# Nanobody variants against a bacterial MoaD/ThiS family protein

The target is a MoaD/ThiS family protein from bacteria.

Target sequence: MHIVVRLHGSFRVGRFREELRPYPEGTTAAQVVLDLDIPLNQPDIVIVNDERATLDRVLRDGDLLALFPLVAGG

Starting nanobody, numbered sequentially along the chain: QVQLQESGGGLVQAGGSLRLSCAVSGIIFSIYRMYWYRQAPGKQRELVAIIFTDGGTLYADSAKGRFTISRDNTKNTVYLQMDNLKPEDTAVYYCNARKGSADYWGQGTQVTVSS

In silico complex, binder last:
Amino acid sequence: MHIVVRLHGSFRVGRFREELRPYPEGTTAAQVVLDLDIPLNQPDIVIVNDERATLDRVLRDGDLLALFPLVAGG
Amino acid sequence: QVQLQESGGGLVQAGGSLRLSCAVSGIIFSIYRMYWYRQAPGKQRELVAIIFTDGGTLYADSAKGRFTISRDNTKNTVYLQMDNLKPEDTAVYYCNARKGSADYWGQGTQVTVSS
Repeated sequence: MHIVVRLHGSFRVGRFREELRPYPEGTTAAQVVLDLDIPLNQPDIVIVNDERATLDRVLRDGDLLALFPLVAGG
Repeated sequence: QVQLQESGGGLVQAGGSLRLSCAVSGIIFSIYRMYWYRQAPGKQRELVAIIFTDGGTLYADSAKGRFTISRDNTKNTVYLQMDNLKPEDTAVYYCNARKGSADYWGQGTQVTVSS
């Protein structure tokens, strides 16, 4: 299974902006976040296929996962 | 009614080229992400390439450097230019359109690469 992962803000530092990544069938958004060495409490907004989602979302092949960090000050 | 119609498949010798097309109707084509998938006999369907609404592209490793995805929003068509074809590229190729929860598939076109 392959997922398009799009990173925003500080998540890009030392990583990438957008990448097609292989994952096992049944992988969740949380498992992708952990694979990227991002603590689960850091994503503020999680988008799957243009819709807001939660980290427990089970991903399908070809899904677009966009991750946005907490914006400071708040 | 949404329809995705692939064409351009066929039999080609190794090292050859084919251009696949997928004509799309029943949606606002310009706002959909477009995907090419393929499925070889006895294997799971696999992603080949993606073209986003802004024209950005991503490729699976098996396609990089050999395949080019493009789109023409005036013709509601997505293309896959396949160069330096190999027997392992033999598969049914499917186009796929996605936006939000919408997920539409074509019927596929056969590509056969002989050695």

Every structure and outcome below was computed by a structure prediction model, and none has been tested by experiment.

## L58R/K99R/G100L

This variant combined L58R in CDR2 with K99R and G100L in CDR3. It was a poorer predicted binder than the starting design, which remained the current lead. In the lead, the binder's Leu58 packed against Val4, Glu18 and Glu19 on the target's strands, Lys99 made only slight contact with Asp50, and Gly100 formed backbone hydrogen bonds with Asn49 and Asp50. The variant's pose was too uncertain to show what replaced them. One possible reason is that leucine's bulk at 100 crowded a spot where glycine had let the backbones meet, but the three mutations were not separated.

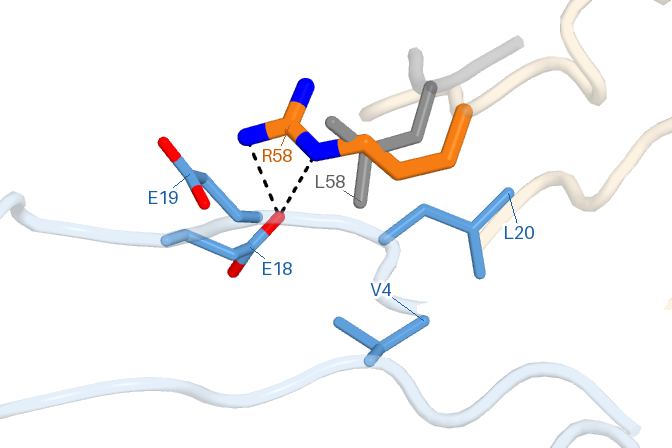
Close-up of L58R, with the old side chain in gray, the new one in orange and target residues Val4, Glu18, Glu19 and Leu20 in blue. Here and below, any dashes link polar atoms that lie close in one sampled model; some don't hold up in repeat predictions, and the text doesn't count them.

## S101R

The single CDR3 mutation S101R left predicted binding about the same, and the current lead was kept. The binder's Ser101 had only grazed Glu51 in a target loop, whereas Arg101 formed a salt bridge with it. Opposite charges make that pairing reasonable, yet it brought no visible gain; an exposed salt bridge may repay little more than the cost of stripping water from both partners.

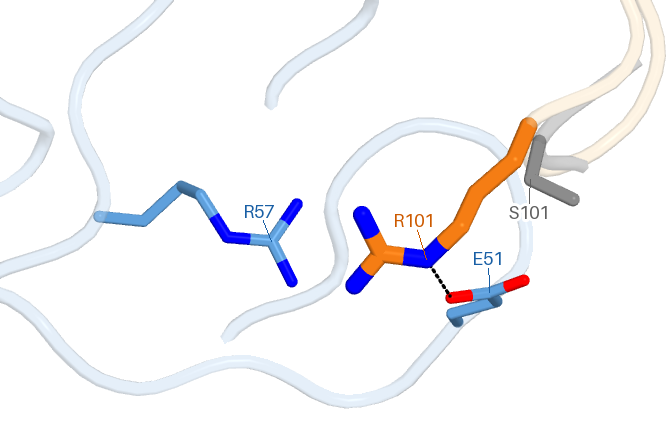
Close-up of S101R, with target residues Glu51 and Arg57.

## Y35K/R98Y/G100T

This variant carried Y35K in CDR1 together with R98Y and G100T in CDR3. By the model, it was much less likely to bind, so the current lead stood. Tyr35 had packed on the target's Gly62 and hydrogen-bonded to its backbone; Arg98 had also packed on Gly62 while its side chain bonded to the backbone of Asp61; Gly100 had supplied the backbone bonds to Asn49 and Asp50. No reliable pose emerged for the variant. Three contacting residues changed together, so the loss cannot be assigned to any one of them.

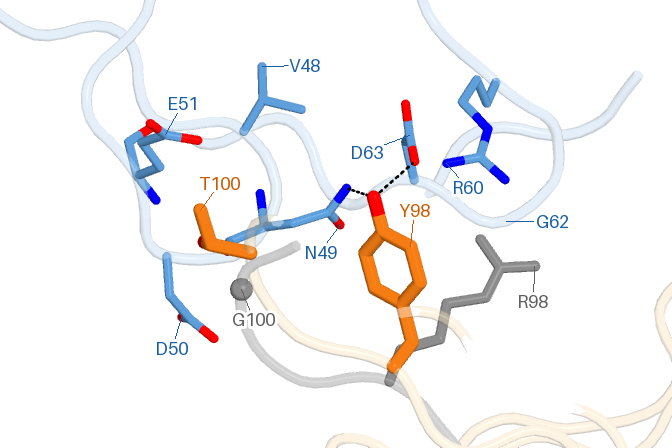
Close-up of G100T and R98Y, with target residues Val48, Asn49, Asp50, Glu51, Arg60, Gly62 and Asp63.

## K99R

K99R, now tried alone in CDR3, made no real difference to predicted binding, and the lead did not change. Lysine and arginine each made only light contact with the target's Asp50. Both are long and positively charged, which probably explains why the swap was neutral. It also makes K99R a less likely culprit in the earlier triple variant.

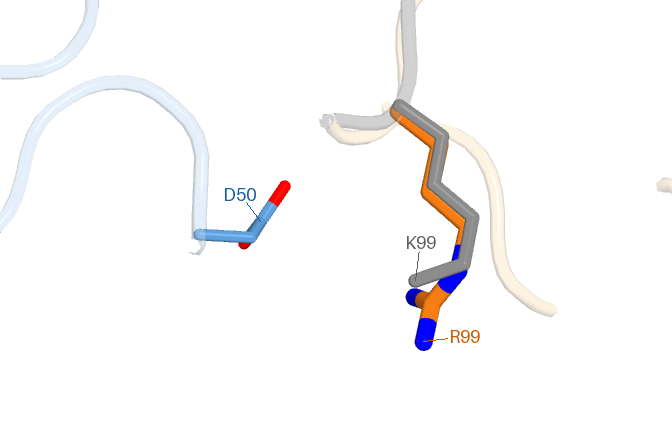
Close-up of K99R, with target residue Asp50.

## Y35H

Y35H, in CDR1, was a poorer predicted binder, and the current lead was retained. His35 still packed on the target's Gly62 but lost tyrosine's hydrogen bond to that residue's backbone. Nearby, the binder's Arg33 gave up its salt bridge with Asp50 for a bond to the Gly62 backbone, and Tyr37 lost its hydrogen bond to Asp61. Histidine is aromatic but smaller and has no hydroxyl, so it probably could not fill tyrosine's role.

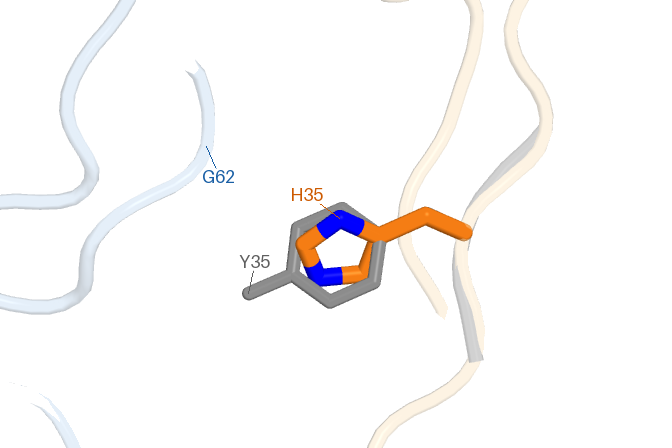
Close-up of Y35H, with target residue Gly62.

## Y35K/I50V/S101T

Here Y35K was joined by I50V in CDR2 and S101T in CDR3. The variant was far less likely to bind, by the model, and was not carried forward. Ile50 had touched Val4 and Leu20 only lightly, and Ser101 had little more than grazed Glu51, while Tyr35 held its packing and hydrogen bond at Gly62. The new contacts could not be resolved with confidence. Since I50V and S101T are mild changes at lightly used positions, replacing the aromatic Tyr35 with a charged lysine is the likelier cause, though this remains an inference.

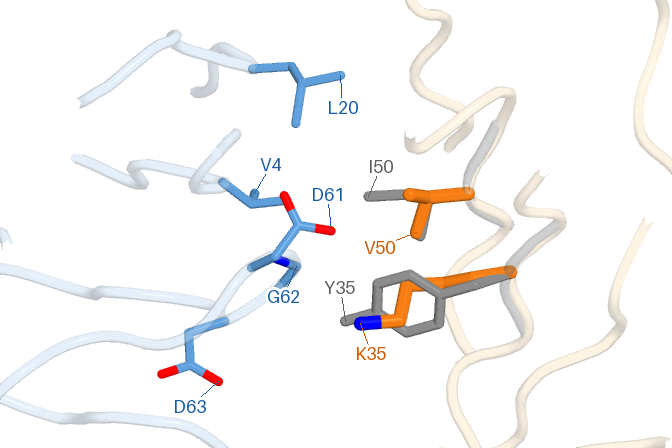
Close-up of Y35K and I50V, with the variant laid onto the earlier design's pose and target residues Val4, Leu20, Asp61, Gly62 and Asp63.

## F52Y

F52Y, in CDR2, gave a poorer predicted binder, leaving the lead unchanged. Phe52 had packed on the target's Val4 and Glu18. Tyrosine adds only a hydroxyl to the same ring, but the model settled on no dependable placement for it. The added polar group may have been unwelcome beside Val4.

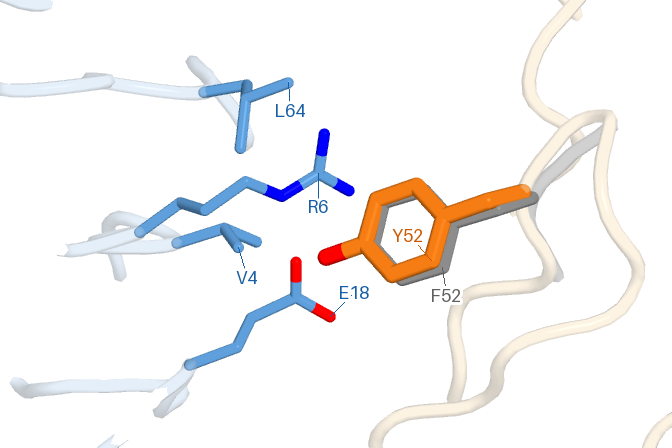
Close-up of F52Y, with target residues Val4, Arg6, Glu18 and Leu64.

## R98E

R98E reversed a charge in CDR3, and the variant was much less likely to bind, by the model; the current lead held. Arg98 had hydrogen-bonded to the backbone of the target's Asp61 and packed on Gly62. The variant's own contacts were not predicted reliably. Glutamate would place a negative charge near the acidic Asp61 and Asp63, where repulsion is a plausible reason for the large drop.

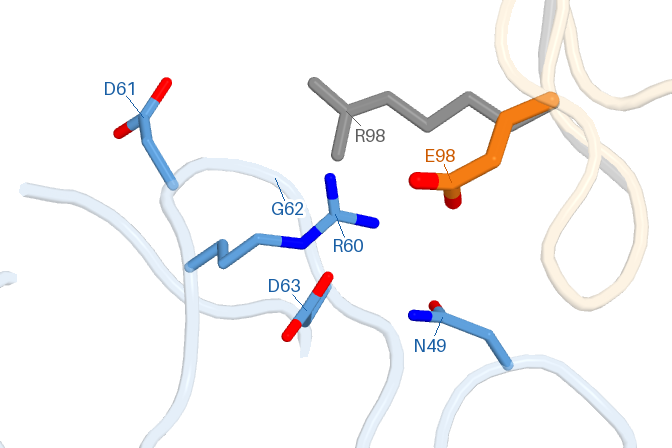
Close-up of R98E, with the variant laid onto the earlier design's pose and target residues Asn49, Arg60, Asp61, Gly62 and Asp63.

## G100A

With G100A, in CDR3, predicted binding was essentially unchanged, and the existing lead was kept. Ala100 preserved the backbone hydrogen bonds to the target's Asn49 and Asp50 and added packing on Glu51. A single methyl group seems small enough to fit here without disturbing the backbone pairing.

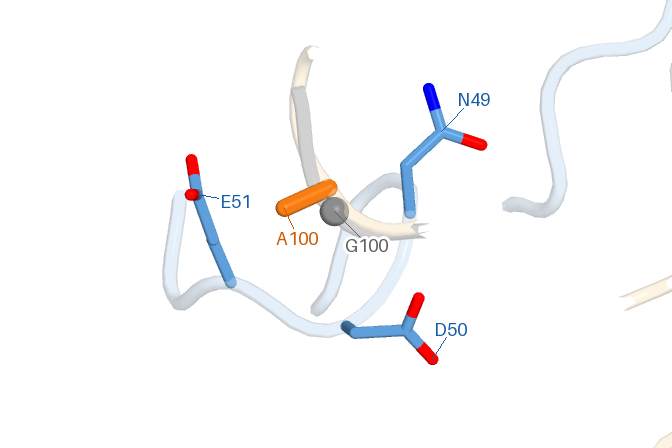
Close-up of G100A, with target residues Asn49, Asp50 and Glu51.

## R33P

R33P, in CDR1, was a poorer predicted binder and did not displace the lead. Arg33 had done three jobs on the target: a hydrogen bond to Asn49, a salt bridge with Asp50 and packing on Leu64. Proline's short, nonpolar side chain can supply neither of the first two, a likely reason for the decline, although the variant's pose was itself uncertain.

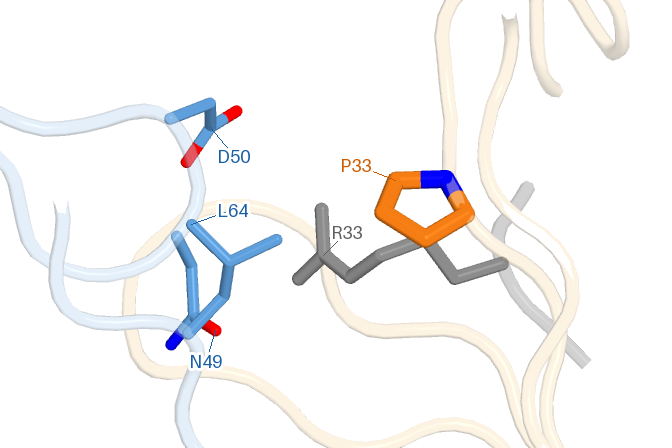
Close-up of R33P, with target residues Asn49, Asp50 and Leu64.

## Y35W

Y35W, in CDR1, was much less likely to bind, by the model, so the lead remained in place. Tyr35 had packed on Gly62 and bonded to its backbone; no trustworthy arrangement was found for Trp35. Tryptophan keeps the aromatic character but is bulkier and lacks the hydroxyl, so aromaticity alone appears not to be enough at this position.

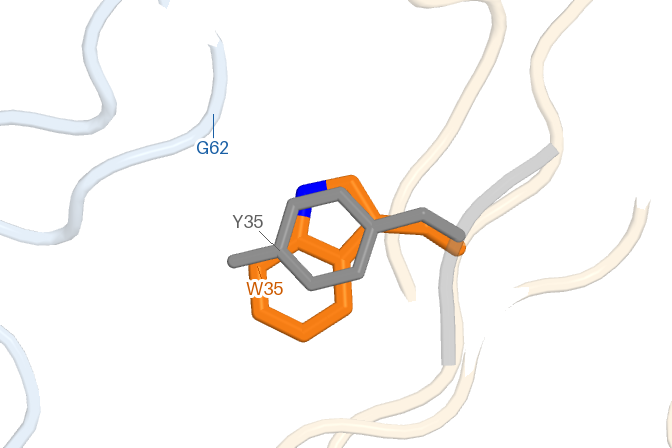
Close-up of Y35W, with target residue Gly62.

## I50K/F52Q/Y59N

This variant changed three CDR2 residues, through I50K, F52Q and Y59N. It was a far poorer predicted binder, and the lead carried on unchanged. Phe52 had packed on Val4 and Glu18, while Ile50 and Tyr59 made slight contact around Leu20. The replacement contacts were unclear. All three mutations put more polar side chains beside a partly greasy strand surface, which may have cost binding, but their separate effects are unknown.

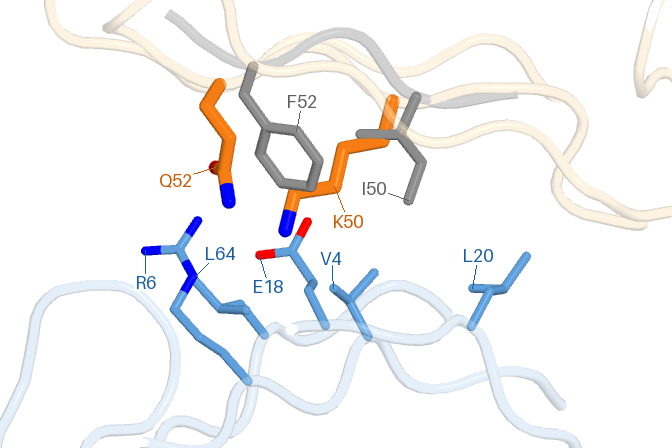
Close-up of F52Q and I50K, with target residues Val4, Arg6, Glu18, Leu20 and Leu64.

## Y35R/R98G/S101N

Y35R in CDR1 was combined with R98G and S101N in CDR3. Predicted binding fell sharply, and the current lead was kept. The variant replaced both Tyr35 and Arg98, the two side chains that had bonded to the target backbone at Gly62 and Asp61, along with the lightly engaged Ser101. No confident set of new contacts was available. Losing both of those anchors could account for the fall, although the design does not show which loss mattered more.

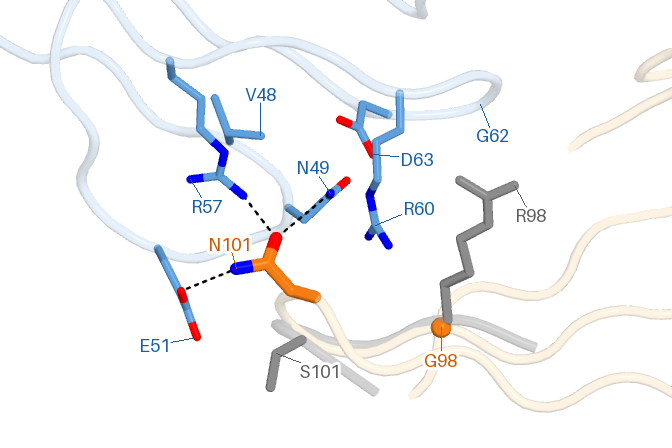
Close-up of S101N and R98G, with target residues Val48, Asn49, Glu51, Arg57, Arg60, Gly62 and Asp63.

## F52L

F52L, in CDR2, was a far better predicted binder and became the current lead. The contacts do not explain why. Phe52 had packed on the target's Val4 and Glu18, whereas Leu52 touched Arg6 and Glu18 only lightly. Elsewhere, the binder's Leu47 gained packing on His2, and Arg98 lost its packing on Gly62. Leucine is smaller than phenylalanine and still nonpolar, so a better fit is possible, but that is a guess.

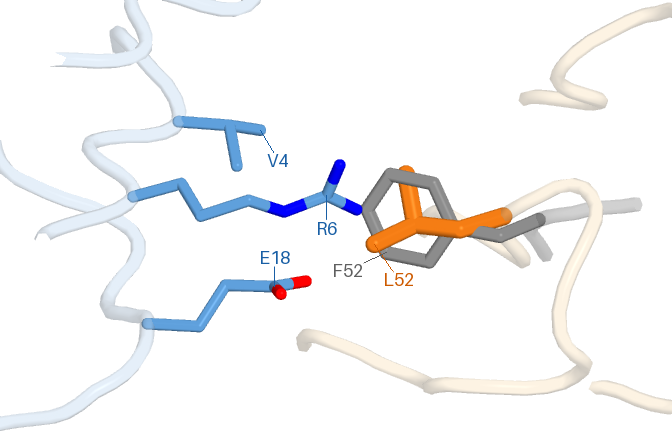
Close-up of F52L, with target residues Val4, Arg6 and Glu18.

## R33Q/K99R/S101R

Built on the Leu52 design, this variant added R33Q in CDR1 and K99R and S101R in CDR3. It was more likely to bind, by the model, and took over as the current lead. Gln33 kept the hydrogen bond to Asn49 and the packing on Leu64 but gave up arginine's salt bridge with Asp50. Arg99 lightly touched Asn49, Asp50 and Glu51. Arg101 packed on Arg57, an awkward pairing of like charges, while its backbone bonded to Arg60.

Other binder residues shifted too: Thr53 gained a hydrogen bond to Asp50, Asp54 a salt bridge with Arg6, and Tyr37 a bond to the Asp61 backbone, while Leu47 lost His2 and Gly100 its bond to Asp50. These new polar contacts may have outweighed the losses. K99R and S101R had each been neutral alone in the starting design, but no variant isolated R33Q.

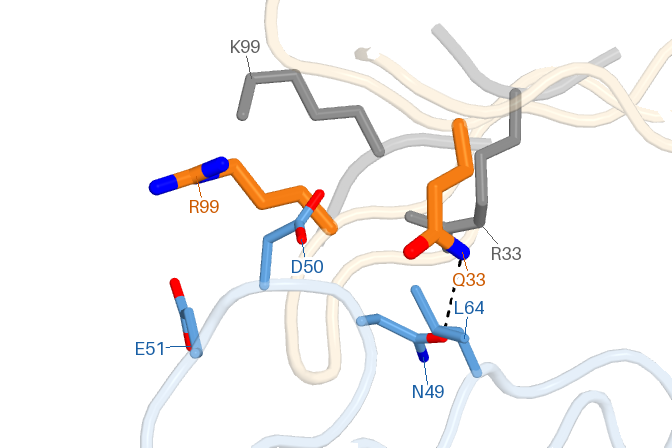
Close-up of R33Q and K99R, with target residues Asn49, Asp50, Glu51 and Leu64.

## G100N

G100N, in CDR3, was a far poorer predicted binder, and the lead stayed as it was. Asn100 kept the backbone pairing with the target's Asn49 but lost the backbone bond to Arg60. Tyr37 and Thr53 also lost their bonds to Asp61 and Asp50. New salt bridges from Arg99 to Asp50 and Arg101 to Glu51 did not make up for this. Asparagine is bulkier than glycine or the tolerated alanine, so crowding is a reasonable explanation.

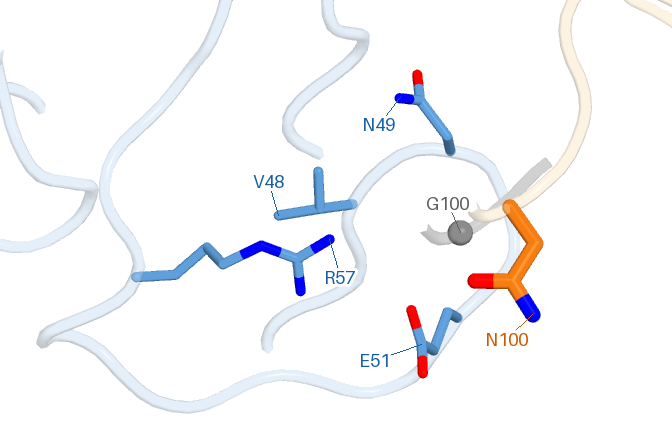
Close-up of G100N, with target residues Val48, Asn49, Glu51 and Arg57.

## L58N

L58N, in CDR2, was a better predicted binder and replaced the current lead. Leu58 had packed on Val4, Glu18 and Leu20. Asn58 kept the packing on Val4 and formed a hydrogen bond to Glu18. A compact polar side chain probably suits this mixed patch, where a greasy residue sits beside a charged one.

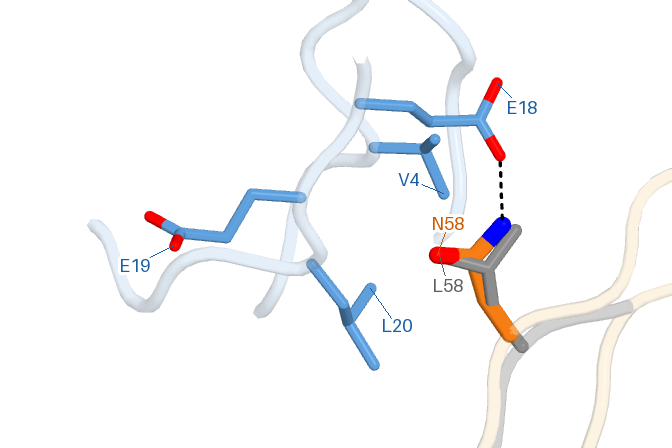
Close-up of L58N, with target residues Val4, Glu18, Glu19 and Leu20.

## The final design

The best design overall was the last lead, which carried R33Q, F52L, L58N, K99R and S101R. It was far more likely to bind than the starting nanobody, by the model, and its predicted interface was confident.

Final nanobody sequence: QVQLQESGGGLVQAGGSLRLSCAVSGIIFSIYQMYWYRQAPGKQRELVAIILTDGGTNYADSAKGRFTISRDNTKNTVYLQMDNLKPEDTAVYYCNARRGRADYWGQGTQVTVSS

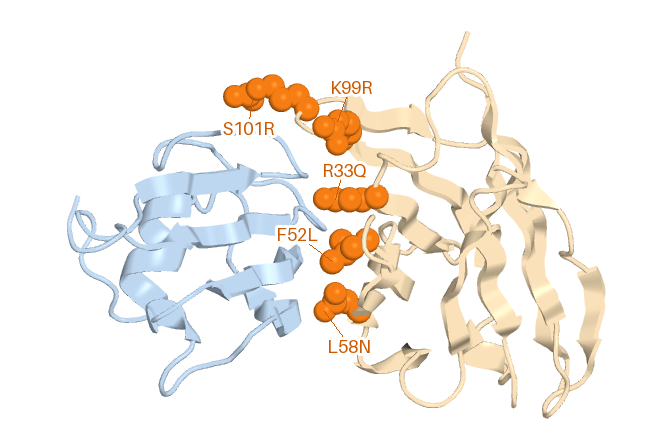
The whole final complex, with the target in pale blue, the binder in pale orange and the side chains that differ from the start as orange spheres.

## What this target wants from a binder

The predictions favor a nanobody that reads the target's loops with precise polar contacts and meets its strands with modest, well-fitted side chains. Tyrosine at 35 looks hard to replace: histidine and tryptophan both did worse alone, and lysine and arginine appeared only in failing combinations. At 98, arginine suits the Asp61 to Asp63 loop, and a negative charge there should be avoided. Position 100 calls for a very small residue, glycine or alanine, to preserve the backbone pairing with Asn49; asparagine was strongly disfavored.

Against the strands, position 52 favors leucine over phenylalanine or tyrosine, for reasons the contacts leave open. Position 58 favors asparagine, which can bond to Glu18 while still packing on Val4; arginine there appeared only in a losing combination. At 33, a side chain that can hydrogen-bond to Asn49 seems useful. Proline was disfavored, and glutamine was part of a successful combination, though its own share is unknown.

Positions 99 and 101 tolerate arginine but showed no benefit from it alone. Tyr37, Leu47, Thr53, Asp54 and Asp103 also contact the target in the final model, with Asp54 and Asp103 pairing with Arg6 and Arg60. None of these five was varied, so their importance remains untested even by prediction.